Scientist: A phenylalanine near the start of the target chain sits in a helix beside an exposed strand edge. The target is a DUF2642 domain-containing protein from Paenibacillaceae, and the binder is a nanobody.

Target sequence: MNFSQALAAFIGRKIEAFLTNQFVQGTLLGVGDGFFTVQVPNPSYTSPTIQVTVFIQNVEFVRILAA

Starting nanobody: EVQLVESGGGLVQPGGSLRLSCAASGRLSGIIYMAWYRQAPGKGRELVAGISSGGSTNYADSVKGRFTISRDNAKNTLYLQMNSLRPEDTAVYYCVALLIYPGRDPSIPVELRLYWGQGTLVTVSS

How do they meet?

Colleague: That phenylalanine is the target's F3, with both chains numbered sequentially rather than by an antibody scheme. The binder's CDR3 touches it and pairs backbone to backbone with the target from E60 to A66, while CDR1 and CDR2 meet the target's N-terminus. All structures and binding changes here are computed, not measured. Each step modifies the best design so far, the template.

Scientist: Is S107→N, in CDR3, bad news for binding?

Colleague: Neither good nor bad, by prediction. Either residue makes a backbone hydrogen bond with the target's A66, which probably leaves the side chain little to do. The binder's W116 gains contact with the target's Q57, without evident benefit. The template keeps S107.

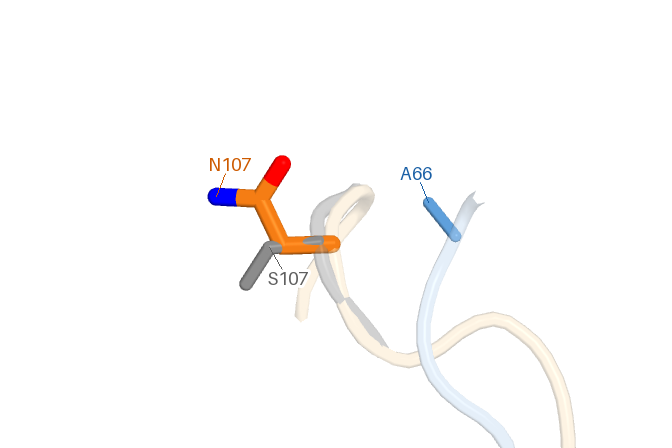
S107→N beside the target's A66, with the old side chain gray, the new one orange and the target blue. Only one of the repeated predictions is pictured each time, with dashes for its possible hydrogen bonds; the discussion ignores those that don't recur across predictions.

Scientist: Does P109→E, also in CDR3, retain, exceed or fall short of the template's binding?

Colleague: It is predicted to far exceed it. Proline rests against the target's L65 and A66. Glutamate instead forms a salt bridge with the target's R13 and a backbone hydrogen bond with I64. Both plausibly help, since proline offers neither a charge nor a backbone NH. The binder's I108 loses contact with the target's L65, but E109 enters the template.

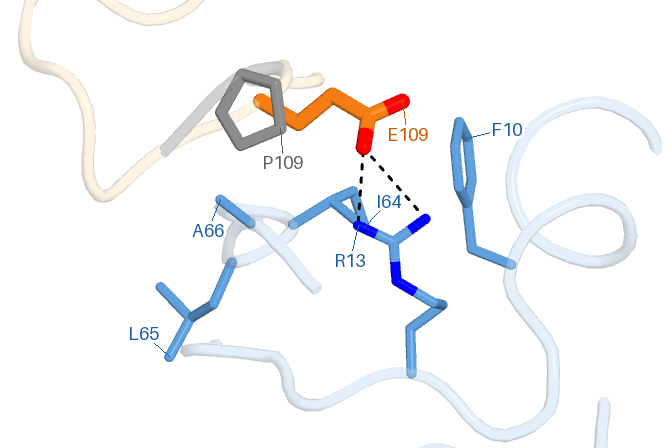
P109→E with the target's R13, I64, L65 and A66.

Scientist: How does E111→L with L112→V, further along CDR3, compare with the template in affinity?

Colleague: It falls short in the predictions. L111 still touches the target's F61 but loses glutamate's salt bridge to R63. V112 keeps the backbone bond to the target's V62 but no longer reaches L7. Either loss could be responsible, and neither replacement is kept.

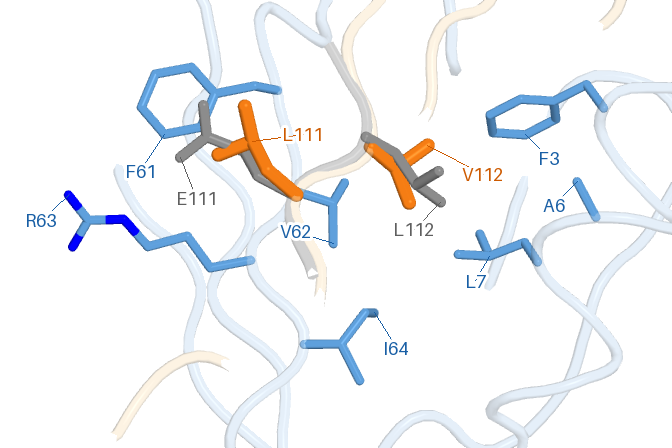
E111→L and L112→V with the target's L7, F61, V62 and R63.

Scientist: Does S52→Y, in CDR2, make a stronger binder or a weaker one?

Colleague: A far weaker one, as modelled. The template's serine only grazes the target's M1. Tyrosine lies against M1 and hydrogen bonds to the target's Q5 and the backbone of M1 and N2. These added contacts do not explain the loss. S52 stays.

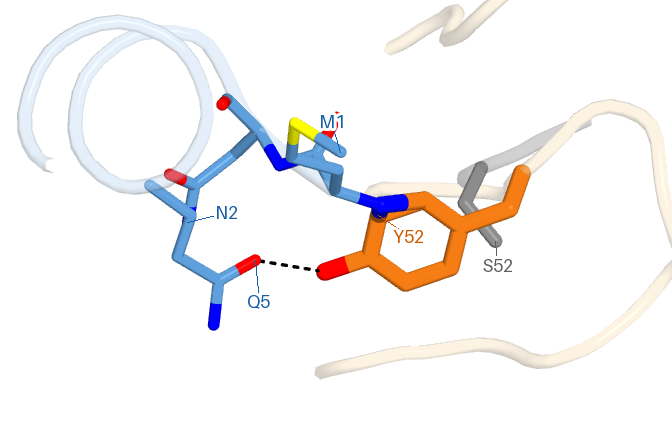
S52→Y with the target's M1, N2 and Q5.

Scientist: Is L114→S, in CDR3, bad news for binding?

Colleague: Yes, the prediction is very bad news. Leucine nestles against the target's F3 and V59 and bonds to the backbone of E60, whereas serine hardly reaches V59 or E60. The binder's framework residues R45 and W116 also lose contact with the target's Q57. Leucine seems to anchor this end of the loop, and it stays.

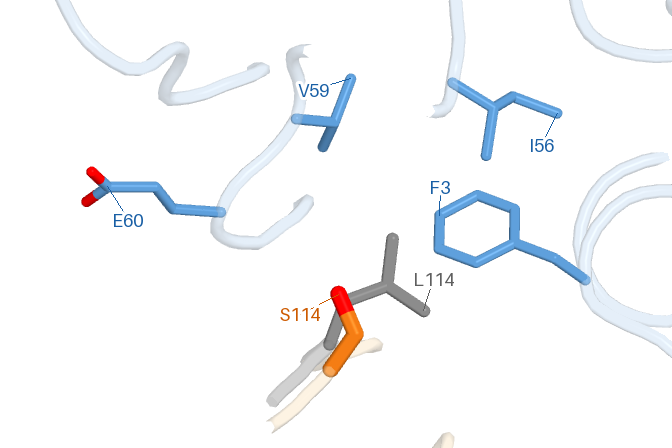
L114→S with the target's F3, V59 and E60.

Scientist: Does E111→W with R113→I retain, exceed or fall short of the template's binding?

Colleague: Its predicted binding falls far short, so the template stands. Both original CDR3 residues lie against the target's F61, and E111 pairs with the target's R63. The variant cannot be placed reliably on the target, leaving no new contacts to interpret.

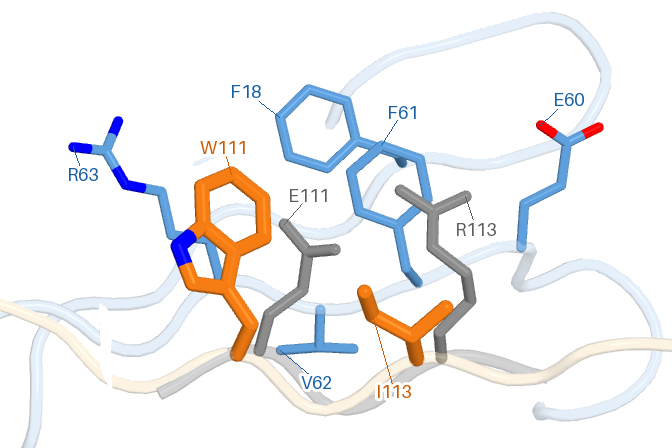
E111→W and R113→I with the target's E60, F61 and R63.

Scientist: How does Y33→F in CDR1, together with L98→Q in CDR3, compare in affinity?

Colleague: It is computed to trail the template. F33 touches the target's M1 and N2, as tyrosine does. Q98 keeps leucine's contact with the target's F3, adding contact with N2 and a hydrogen bond to the F3 backbone. Burying a polar amide may be costly, or the missing hydroxyl may matter. Neither replacement carries forward.

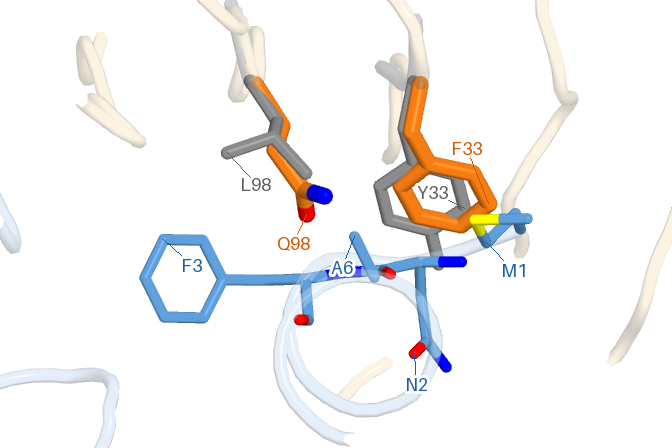
Y33→F and L98→Q with the target's M1, N2 and F3.

Scientist: Is the L114→N variant a stronger binder or a weaker one?

Colleague: A weaker one, by prediction. Asparagine preserves contact with the target's F3 and the backbone bond to E60, which may be why it costs less than serine. However, it loses the target's V59, and the binder's R45 and W116 again stop leaning on Q57. The template keeps leucine.

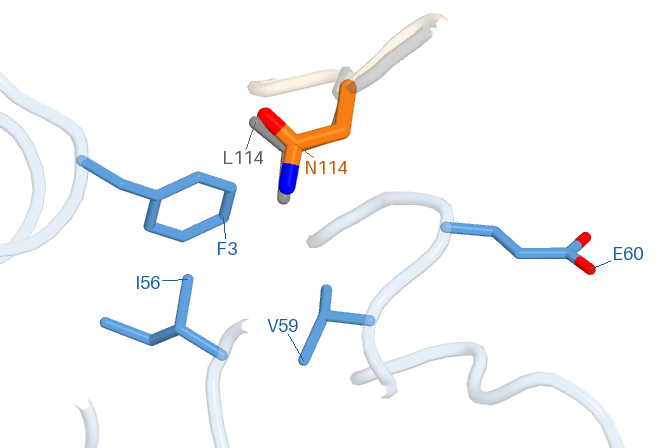
L114→N with the target's F3, V59 and E60.

Scientist: Is L98→M with E109→V bad news for binding?

Colleague: Yes, it is expected to be. Methionine touches the target's F3, as leucine does. Valine keeps the backbone bond to the target's I64 and settles against I64 and A66, but gives up the R13 salt bridge. The lost charge is a plausible cause, though the pairing leaves that open. Both are set aside.

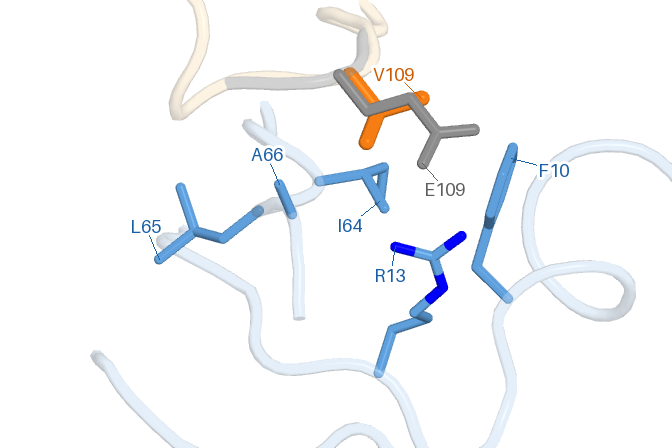
E109→V with the target's R13, I64 and A66.

Scientist: Does N58→E in CDR2, with R113→H, retain, exceed or fall short of the template's binding?

Colleague: It exceeds it in the predictions, and both replacements join the template. N58 has no consistent partner, while E58 hydrogen bonds to the target's N2. Histidine keeps arginine's contact with the target's F61 and carries less positive charge near a strand bearing R63. Either change could supply the gain.

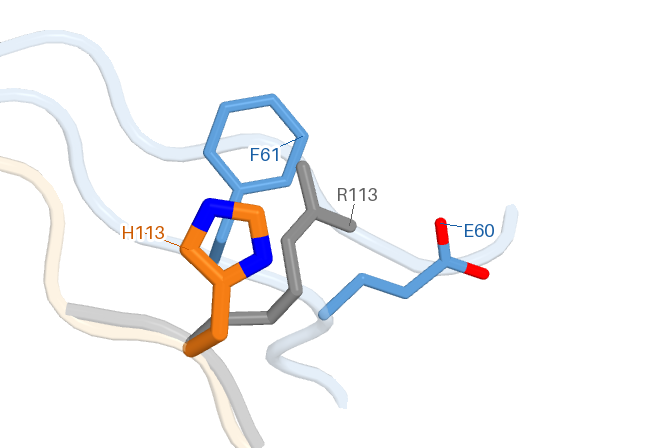
R113→H with the target's E60 and F61.

Scientist: How does I32→W in CDR1, with E109→W, compare in affinity?

Colleague: Its modelled affinity is below the template's. Isoleucine only brushes the target's M1 and A6, whereas W32 rests on M1 and bonds to its backbone. W109 keeps the backbone bond to the target's I64 and contacts F10 and I64, but cannot form the R13 salt bridge. Extra packing may not repay that loss, although W32 could also hurt. Neither is kept.

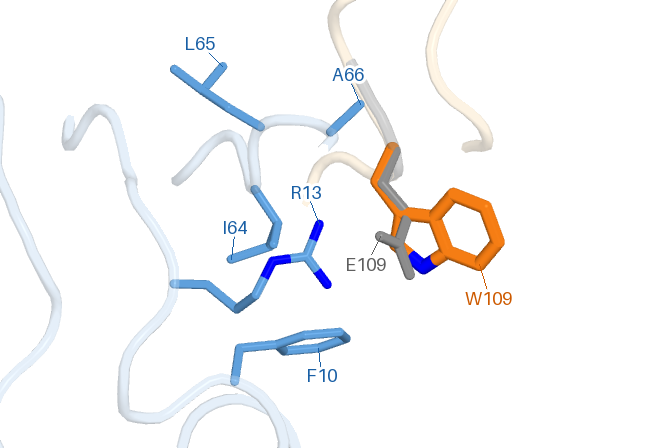
E109→W with the target's F10, R13 and I64.

Scientist: And I32→W with E58→S, a stronger binder or a weaker one?

Colleague: A weaker one, as computed. W32 again lies against the target's M1, while serine loses the hydrogen bond to N2. That fits a useful role for E58, but tryptophan, shared with the previous step, remains suspect too. The template is unchanged.

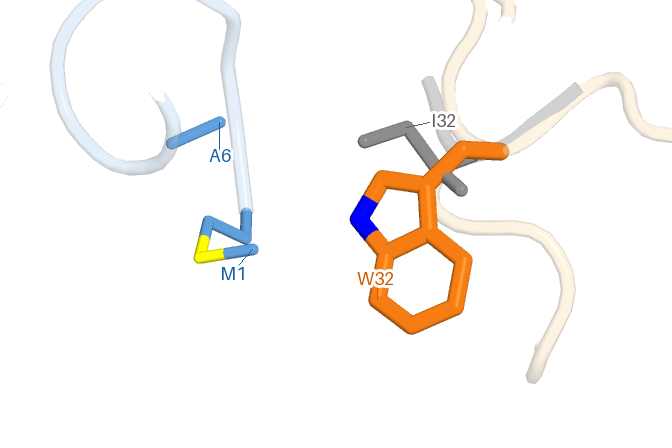
I32→W with the target's M1 and A6.

Scientist: Is L112→K bad news for binding?

Colleague: Yes, very bad news in the predictions. Leucine sits among the target's F3, A6 and L7 while its backbone bonds to V62. The lysine variant has no trustworthy bound arrangement, but a charge would presumably be hard to bury in so greasy a patch. L112 stays.

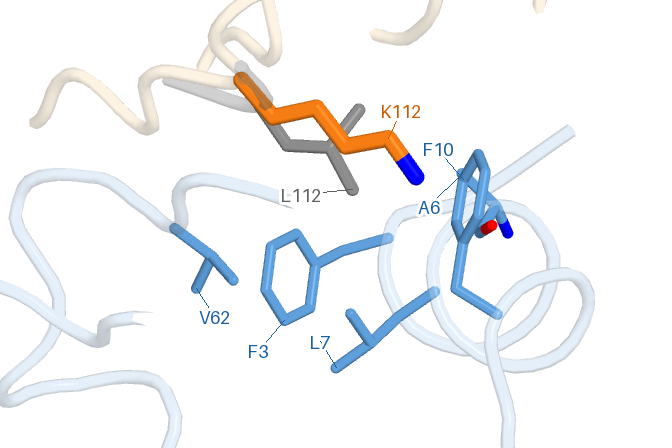
L112→K, overlaid on the template's pose, with the target's F3, A6, L7 and V62.

Scientist: Does Y33→R retain, exceed or fall short of the template's binding?

Colleague: It is predicted to fall far short, so Y33 remains. Arginine keeps contact with the target's M1 and N2 and adds a hydrogen bond to the M1 backbone, so the contacts alone give no explanation. Perhaps a neutral ring suits the chain's end better than a flexible, positive side chain.

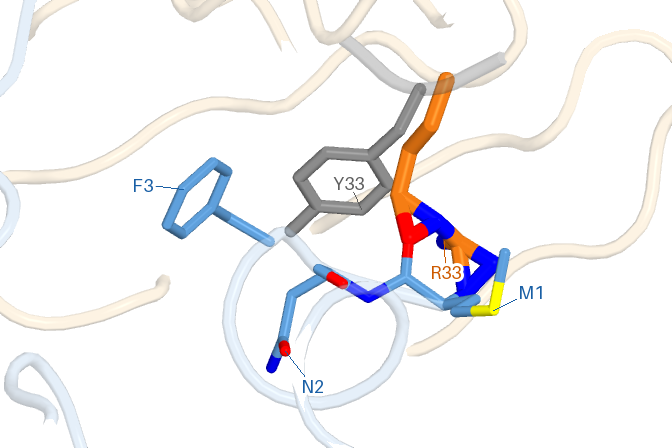
Y33→R with the target's M1, N2 and F3.

Scientist: How does S107→N compare in affinity on the present template?

Colleague: It matches the template closely in predicted affinity. The backbone bond to the target's A66 again survives the exchange of one small polar residue for another. Serine stays.

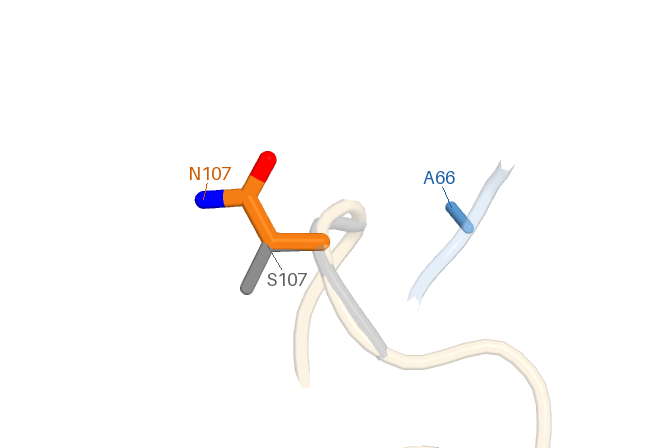
S107→N beside the target's A66.

Scientist: Does L98→F give a stronger binder or a weaker one?

Colleague: A stronger one, by prediction, and F98 joins the template. Leucine touches only the target's F3, while phenylalanine also reaches N2 and A6. The broader ring probably covers the start of the helix more fully, even though the binder's L112 gives up its own contact with A6.

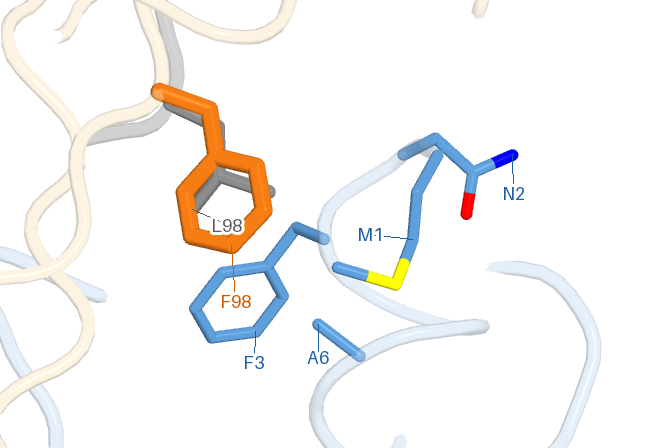
L98→F with the target's N2, F3 and A6.

Scientist: Is Y33→W with L112→Q bad news for binding?

Colleague: Yes, as modelled, and neither is adopted. W33 keeps tyrosine's contacts with the target's M1 and N2. Q112 retains leucine's contacts, also touches the target's A6 and I64, and hydrogen bonds to the backbone of F3 and L7. Those bonds may not repay stripping water from an amide, or the larger ring at 33 may fit poorly.

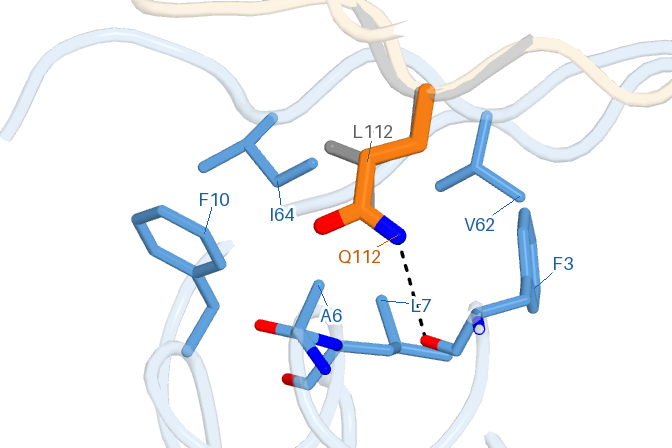
L112→Q with the target's F3, A6, L7 and I64.

Scientist: Does Y33→G retain, exceed or fall short of the template's binding?

Colleague: Its computed binding falls far short. Tyrosine covers the target's M1 and N2, whereas glycine scarcely meets M1. The binder's W116 also loses a hydrogen bond to the backbone of the target's V59. Together with the arginine result, this suggests that both bulk and chemistry matter here. Y33 stays.

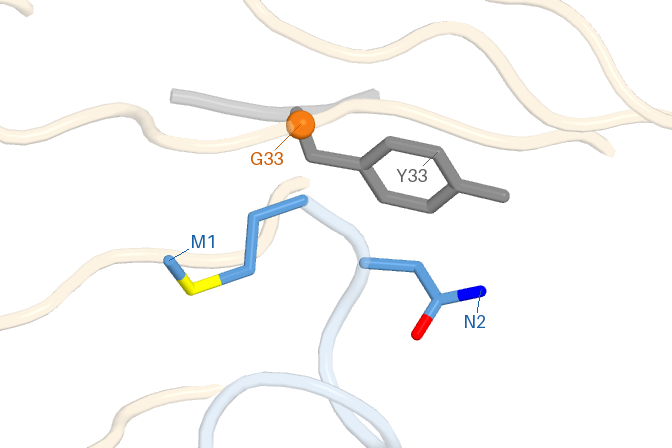
Y33→G with the target's M1 and N2.

Scientist: Which design is best overall?

Colleague: The one carrying P109→E, N58→E, R113→H and L98→F. It is predicted to bind far better than the start, with a confidently modelled interface.

Final sequence: EVQLVESGGGLVQPGGSLRLSCAASGRLSGIIYMAWYRQAPGKGRELVAGISSGGSTEYADSVKGRFTISRDNAKNTLYLQMNSLRPEDTAVYYCVAFLIYPGRDPSIEVELHLYWGQGTLVTVSS

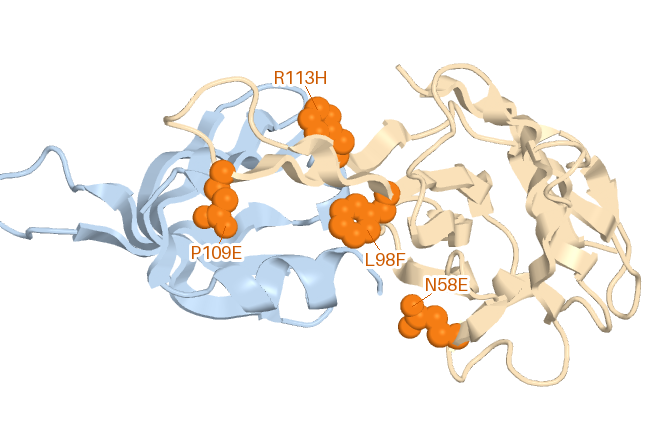
The final complex, with the target pale blue, the binder pale orange and side chains that differ from the start as orange spheres.

Scientist: What does this target want from a binder?

Colleague: The predictions favor a CDR3 that pairs with the target's strand edge and sets hydrophobic side chains around its F3: leucine at binder positions 112 and 114, and phenylalanine at 98. They favor glutamate at 109, facing the target's R13, and tyrosine at 33, over its M1 and N2. The binder's E111 opposite R63, H113 on F61 and E58 near N2 also appear suitable, though that evidence comes only from paired replacements. Position 107 accepts serine or asparagine.

The predictions argue against lysine at binder position 112, small polar residues at 114, arginine or glycine at 33, and tyrosine at 52. Added contacts or hydrogen bonds alone are a poor guide. The favored designs keep the hydrophobic patch covered by nonpolar side chains and meet the target's arginines with acids.